Substitutions in a nanobody against an anti-sigma factor antagonist

The target is an anti-sigma factor antagonist from an Acidobacteriota bacterium, or possibly one domain of it.

Target sequence: MATVPVSSMKIEVRHERDVTVVVPVGSLVIGTPEQTMNDGITRLLGEGHSRLVVDLAEVKKIDSSGIETLLVACQRAREKGGDVRLARVAPRFQTLLEIAQLTDVLKIYPDVETAVKEFMLYTPQP

Starting nanobody, numbered sequentially: QVQLVESGGGLVQAGGSLRLSCAASGFTLSHYLTHWYRQAPGKEREWVAAILMFFGFRHYADSVKGRFTISRDNAKNTVYLQMNSLKPEDTAVYYCNVLIIGADYEADNYWGQGTQVTVSS

The predicted pose of the binder on its target:
């Protein structure tokens, strides 16, 4: 991976059956970090992974551009029959989403396990 | 100096259309959340629509879905609200709002002065 020139961010990914857990690490802000996030989500959706949990515990900072990457990901996942769910959201960030009128679009869960379980309980397989 | 100026309001018959504009000066709209709100006489201010950032994610209140379209022209630093199939219930002062969220979780709000939309039956 080439050196990130302005702010560093990387994405860790793991799969739990048909749910993909995406873990951004660093700052989800304008520039290279937002592009890294957009590219990662694009790849996952292209591979058929549309049930996504984004775990924000390792995100140090997020700005309006970072919020847009989450919203675009959510829209694209829903177009493919899935969703994007947020887990381990800092209280200050949850407050910003409320101010921005976005809490009914971006579903927030206290932890990754709960967010994953909600996907599995919603559409149980035979 | 940051300023938001709404325009395009007026009187229109039910079923008609209007296009509202929100022109910004002192900052660039492409990296901020822009909202339209409205306030009818005696009512609380109500969120109508949002457009976000360079990619233009759009989100609407249920009461206006399918009838209103929010859009942006970055070259003119302007956000639009195209309002079709207008109803008397859409009568309100419409306000443009810009929300700036910085990386340290600071949020700044900017409001225009509003533009009156009146829909007659």
């Amino acid at each position: 991976m080439a050196t990130v020139p302005v702010s560093s961010m990387k994405i860790e990914v793991r799969h739990e059956r048909d749910v993909t857990v995406v873990v951004p690490v660093g700052s989800l802000v304008i520039g290279t970090p937002e592009q890294t996030m957009n590219d990662g989500i694009t790849r996952l959706l292209g591979e058929g992974h549309s049930r996504l949990v984004v775990d924000l515990a390792e995100v140090k900072k997020i700005d309006s551009s970072g919020i847009e990457t989450l919203l675009v990901a959510c829209q694209r996942a829903r177009e493919k029959g899935g969703d994007v769910r947020l887990a381990r959201v800092a209280p200050r960030f949850q407050t910003l989403l409320e101010i921005a009128q976005l809490t009914d679009v971006l579903k927030i869960y206290p932890d990754v396990e709960t967010a994953v379980k909600e996907f599995m309980l919603y559409t149980p397989q035979p | 100096q940051v300023q938001l100026v709404e325009s395009g309001g007026g009187l229109v018959q039910a079923g008609g259309s209007l296009r509202l504009s929100c022109a910004a000066s002192g900052f660039t709209l492409s990296h901020y959340l822009t909202h339209w709100y409205r306030q009818a006489p005696g009512k609380e201010r109500e969120w109508v629509a949002a457009i976000l950032m360079f990619f233009g994610f759009r989100h609407y209140a249920d009461s206006v879905k399918g009838r209103f379209t929010i859009s942006r022209d970055n070259a003119k630093n302007t956000v639009y609200l195209q309002m079709n199939s207008l109803k008397p219930e859409d009568t309100a002062v419409y306000y443009c709002n810009v929300l700036i969220i910085g990386a340290d979780y600071e949020a700044d709000n900017y409001w225009g002065q509003g533009t009156q939309v009146t829909v007659s039956s």

All structures and outcomes described here are computed predictions, not experimental measurements.

The first design makes I101E/A103N in CDR3. Binder I101 lies against target D63, S64, I67 and L96 and hydrogen-bonds to S64 through its backbone, while A103 rests on target K61. Relative to the starting nanobody, our reference, the predicted interaction is far weaker. No reliable pose emerges, but a carboxylate among hydrophobic side chains and beside target D63 is a plausible cause.

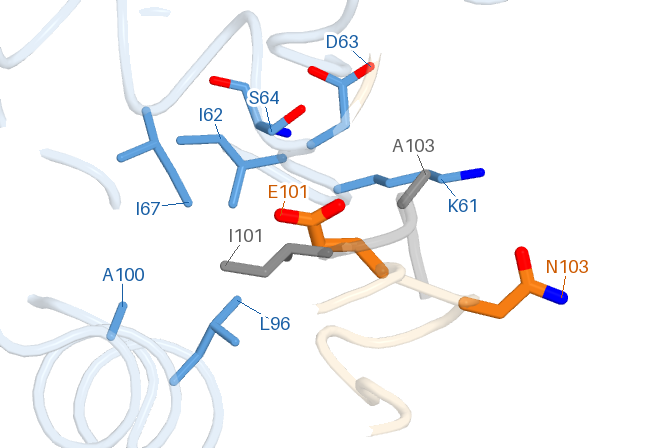
I101E/A103N, with old side chains in gray, new ones in orange and target residues, including D63, S64, I67 and L96, in blue. These views use one predicted model apiece and draw its polar contacts as dashes; the text goes by what most predictions agree on, which may be fewer bonds.

Next comes F54L/F57N/G102E. In CDR2, binder F54 grazes target E68 and F57 covers target L71, Q75 and V105; in CDR3, G102 skims target I62 and D63. This set is predicted to underperform the reference. L54 reaches target E68 and N57 hydrogen-bonds to Q75, but binder L52 and F55 let go of E68, and E102 adds nothing. Giving up the ring's hydrophobic contacts with nothing comparable in return may explain the loss.

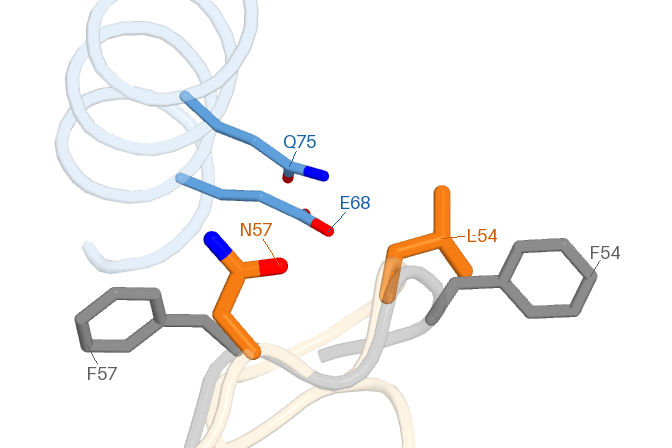
F57N and F54L near target E68 and Q75, with the old binder laid onto the new pose.

F54R/Y105S replaces the same peripheral phenylalanine along with a CDR3 tyrosine that lies against target I62, R92, F93 and L96. With these substitutions, the nanobody is expected to bind better. R54 forms salt bridges with target E34 and E68, and S105 hydrogen-bonds to the backbone of target I62. Charge complementarity probably helps, although the serine's contribution cannot be separated out. This design becomes the reference.

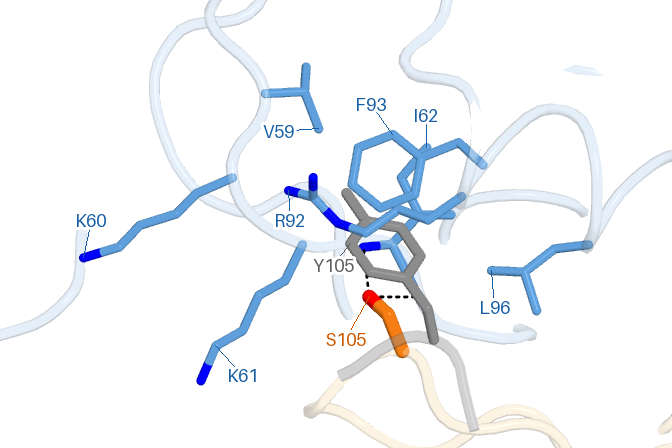
Y105S beside target I62, R92, F93 and L96.

In L33S/S105T, the CDR1 leucine being replaced contacts target A100 and L102, and the serine holds that bond to target I62. Predicted affinity comes out lower. T105 keeps the bond and adds contact with target I62 and F93, but S33 has no steady partner, and binder H35 loses its hydrogen bond to the backbone of target A100. Removing the hydrophobic side chain at 33 looks the likelier problem.

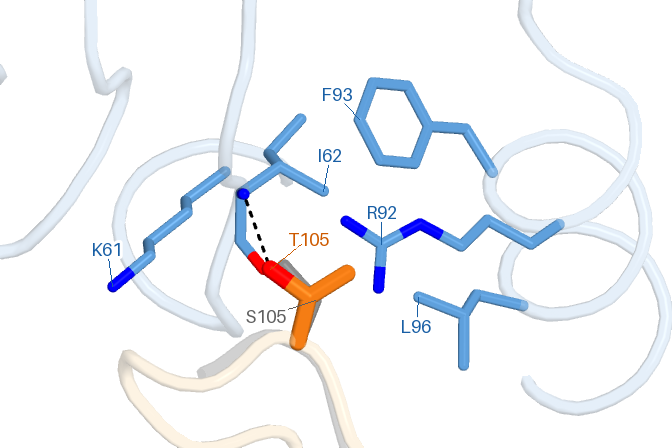
S105T beside target I62 and F93.

Y32P/I101G changes a CDR1 tyrosine that only brushes target S64, and the isoleucine that sits against target D63 and L96 and bonds to S64. The modelled interaction is much weaker than the reference's. The pose shifts, G101 keeps only glancing contacts, and the salt bridge from binder R54 to target E68 breaks. The isoleucine probably seats CDR3 in a way glycine cannot, though proline may also disturb CDR1.

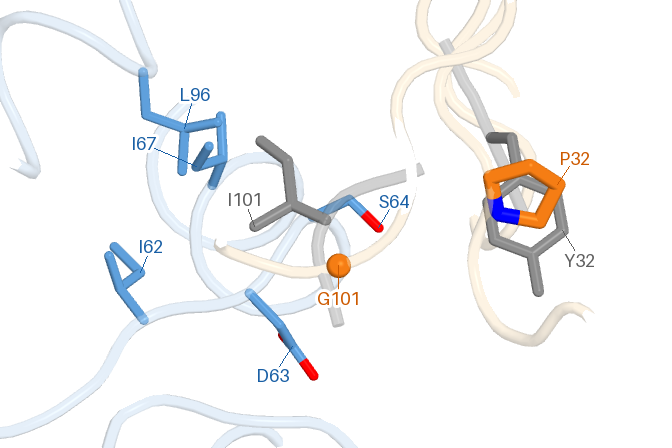
I101G and Y32P near target D63, S64, I67 and L96.

Y32W/L33P/F57P alters that same tyrosine, the leucine against target A100 and L102, and the phenylalanine now covering target L71, L102 and V105. The set is predicted to fall far short of the reference. There is no dependable pose to inspect. Proline restricts the backbone and lacks an amide hydrogen, so distortion of CDR1 or CDR2 is a reasonable guess.

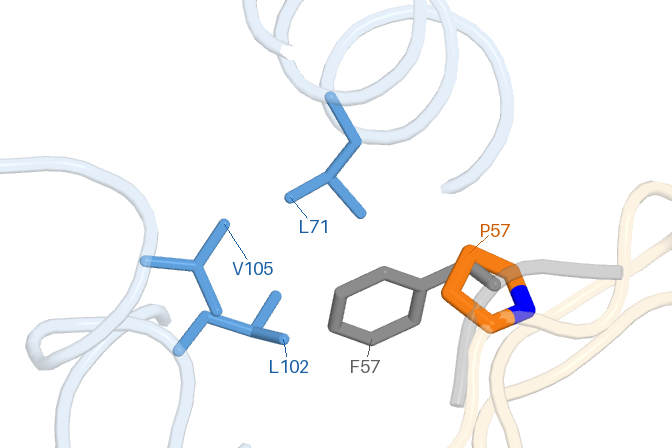
F57P with target L71, L102 and V105.

Y32V/L52P again replaces the tyrosine near target S64, together with a CDR2 leucine that leans on target E68. The nanobody is expected to bind about equally well, and the reference stays. V32 has no steady contact and P52 just reaches target L71, while binder M53 moves against target S64 and E68. That neighbor may compensate, and neither original side chain seems essential here.

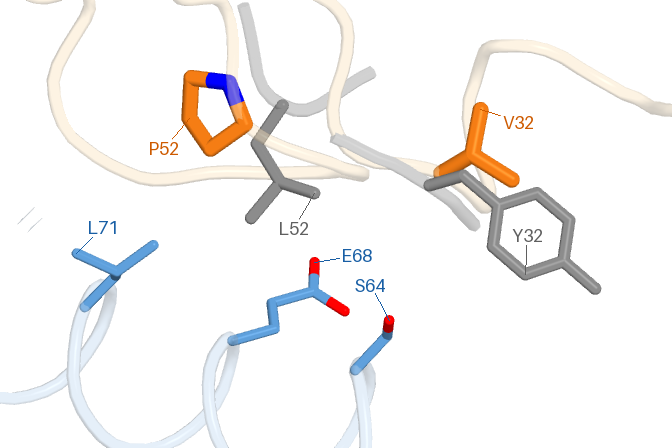
L52P and Y32V near target S64, E68 and L71.

F57L/I101L/G102R exchanges the ring over target L71, L102 and V105, the isoleucine bonded to target S64, and the glycine near target D63. Computed affinity is lower. L101 keeps the backbone bonds and contacts target I67 and L96, and R102 remains peripheral. L57, however, only grazes target Q75, and binder H35 and S105 lose their hydrogen bonds. The cost may lie in the vacated hydrophobic patch or in a subtly different CDR3 fit.

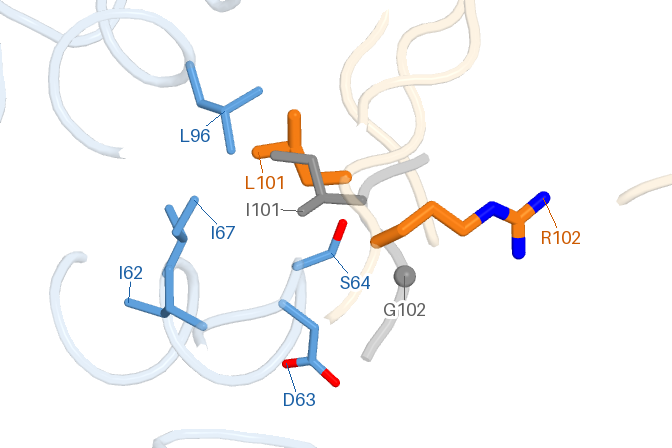
I101L and G102R near target I62, D63, S64, I67 and L96.

L33R/F55M replaces the leucine against target A100 and L102 and a CDR2 phenylalanine spread across target E68, L71, V72 and Q75. The predicted interaction is far weaker than the reference's. No convincing complex forms, so the cause is uncertain, but arginine would bring a long, charged side chain into a nonpolar spot.

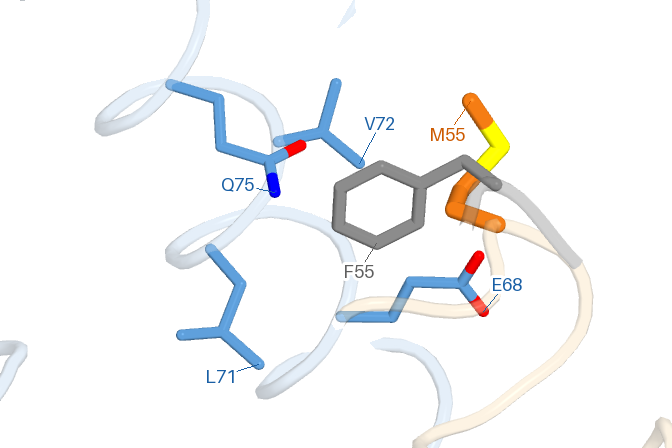
F55M with target E68, L71, V72 and Q75.

L52F/F55R/F57S rewrites the CDR2 face that meets the target helix carrying E68: binder L52 touches that glutamate, F55 spans target E68 to Q75, and F57 covers target L71, L102 and V105. This set is predicted to outperform the reference. F52 now contacts target S64, I67, E68, L71 and L102. R55 hydrogen-bonds to target N38, and both the R55 backbone and S57 bond to target E68, which loses its salt bridge with binder R54. The new ring seems to take over much of the hydrophobic role of F57, leaving its neighbors to make polar contacts. All three substitutions carry into the new reference.

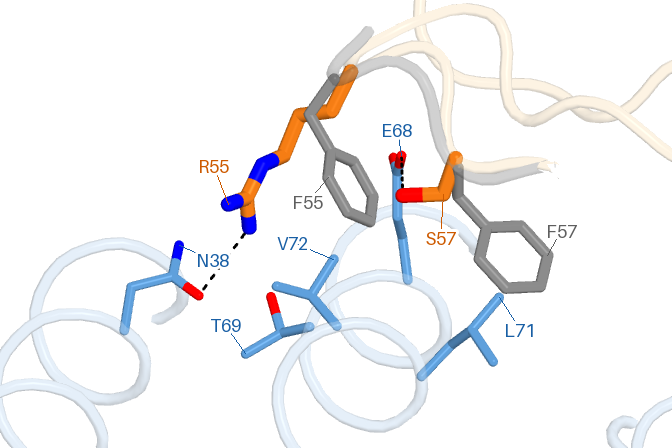
F55R and F57S near target N38, E68, L71 and V72, with the old binder laid onto the new pose.

L99K/A103G changes a CDR3 leucine lying against target I99 and A100, and an alanine loosely near target V29, K61 and D63. The nanobody is expected to bind much worse. K99 still reaches target I99 but loses A100, G103 has no steady contact, and binder R55 trades target N38 and V72 for a salt bridge with E34. A charge on this hydrophobic patch is the likelier liability.

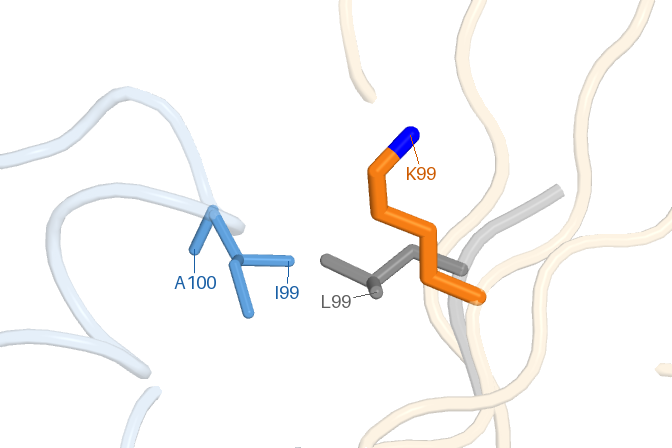
L99K against target I99 and A100.

F52R/R58K/N109R replaces the ring that reaches from target S64 to L102, plus residues that only brush target Q75 (R58, in CDR2) and I99 (N109, in CDR3). Predicted affinity drops sharply. R109 gains a hydrogen bond to the backbone of target I99 and K58 has no steady partner, while R52 retains only target E68 and L71. Arginine is probably a poor match for the hydrophobic surface that the ring covered.

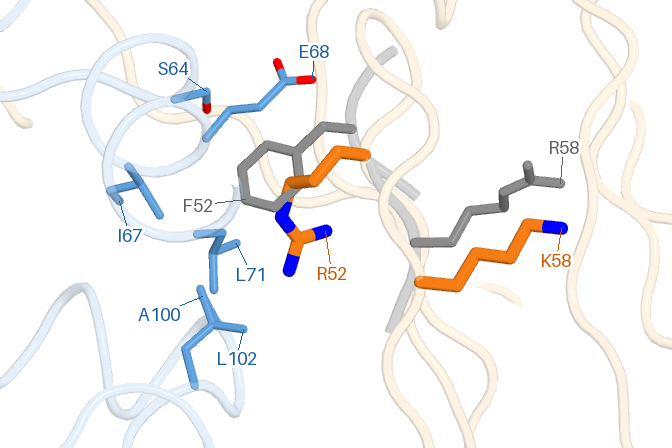
F52R and R58K, with target S64, I67, E68, L71 and L102.

S57K/G102D/A103F alters the serine bonded to target E68 and the small CDR3 residues near target D63. The modelled interaction is weaker than the reference's. K57 keeps the backbone bond to E68 but loses the side-chain one, reaching target L71 and Q75 instead. F103 meets target V29, D102 stays peripheral, and binder D104 gains a salt bridge with target K61. The contacts do not clearly explain the decline, though the lost serine bond or an acid near target D63 could contribute.

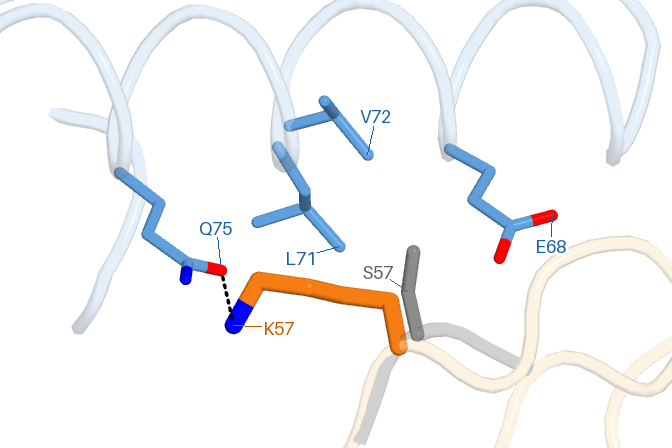
S57K near target E68, L71, V72 and Q75.

F52N/G56K changes the ring against target I67, L71 and L102, and a CDR2 glycine whose backbone bonds to target E68. The pair is predicted to underperform the reference by a wide margin. No trustworthy pose results. Asparagine would leave hydrophobic surface poorly covered, and lysine may strain a turn that glycine makes easily.

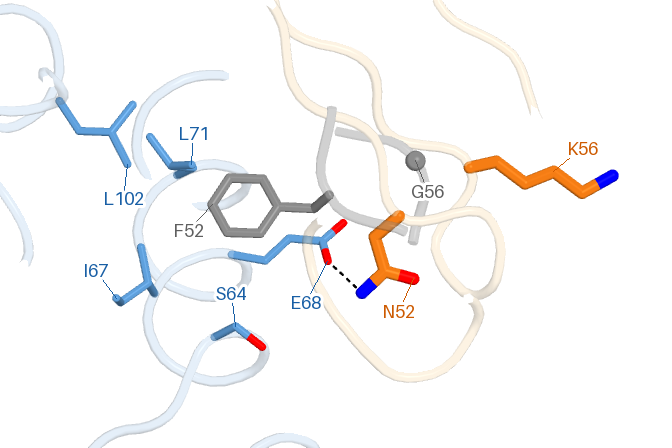
F52N and G56K near target S64, I67, E68, L71 and L102.

L33I/A107Y replaces the CDR1 leucine, now touching target A100, and a CDR3 alanine that scarcely reaches target L96 and I99. The nanobody is expected to bind better. I33 contacts target S64, and Y107 settles against target L96 and I99. The ring plausibly covers hydrophobic surface that alanine left open, although either substitution could contribute. This design becomes the reference.

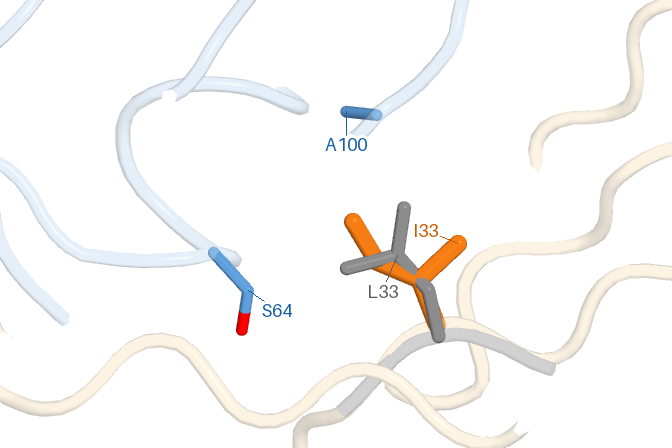
L33I near target S64 and A100.

Y32R/G56T changes the tyrosine at the edge of target S64 and the glycine bonded to target E68. Computed affinity turns out lower. R32 finds no steady partner and T56 keeps the backbone bond, but binder F52 loses target S64 while R54 and R55 pick up new contacts. A branched residue at 56 may be reshaping CDR2 unfavorably.

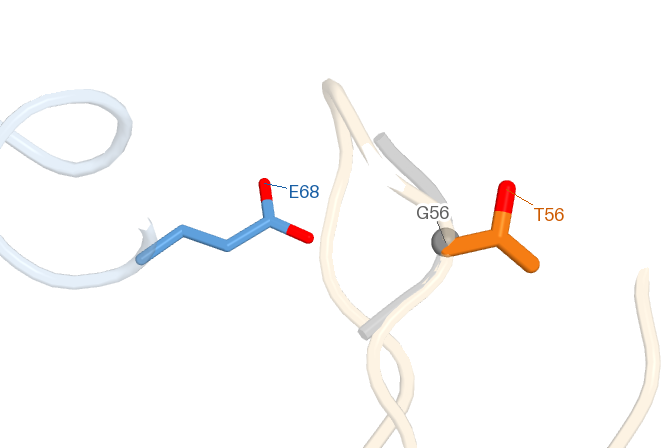
G56T beside target E68.

R58T/G102R replaces an arginine whose backbone now bonds to target Q75, and the glycine skimming target I62 and D63. The predicted interaction is neither stronger nor weaker, so the reference stands. T58 keeps the bond, which needs no particular side chain, and R102 stays marginal. Binder H31, I33 and F52 lose contacts with target S64 while I101 gains a bond to it, apparently at little net cost.

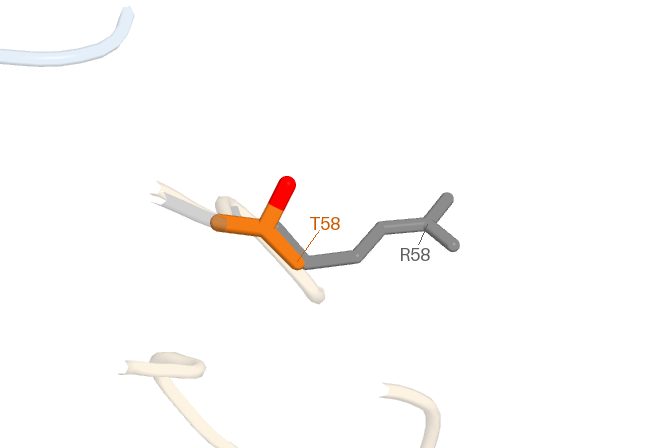
R58T, with no target residue close enough to be drawn.

The best design overall carries L33I/L52F/F54R/F55R/F57S/Y105S/A107Y. It is predicted to bind far better than the starting nanobody, with a confidently modelled interface.

Final sequence: QVQLVESGGGLVQAGGSLRLSCAASGFTLSHYITHWYRQAPGKEREWVAAIFMRRGSRHYADSVKGRFTISRDNAKNTVYLQMNSLKPEDTAVYYCNVLIIGADSEYDNYWGQGTQVTVSS

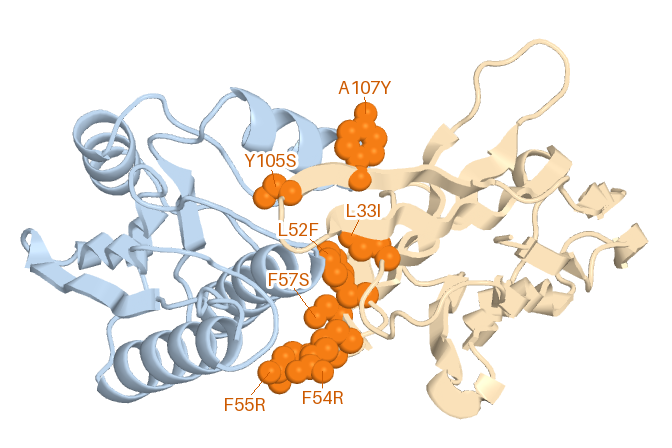
The final complex, with the target in pale blue, the binder in pale orange and side chains that differ from the start as orange spheres.

Against this target, the predictions favor a hydrophobic center with polar contacts around it. Binder F52 covers target I67, L71 and L102. I101 sits against target L96 and pairs its backbone with target S64, while L99 and Y107 cover the stretch from target L96 to A100. Position 33 does best with a branched aliphatic side chain. Binder H35, Y37 and W47 meet target Q101, though none was varied.

At the edges, the predictions favor arginines at binder 54 and 55 for target E34, G56 and S57 for hydrogen bonds to target E68, and a serine at 105 for the backbone of target I62. Binder positions 32, 58 and 102 can each accept some change. The things to avoid are charged or polar residues at 33, 52, 99 and 101, glycine at 101, a side chain at 56, and removing the ring at 57 without supplying one at 52. Because every design combines substitutions, these preferences are inferred from patterns across designs, with no single substitution tested alone.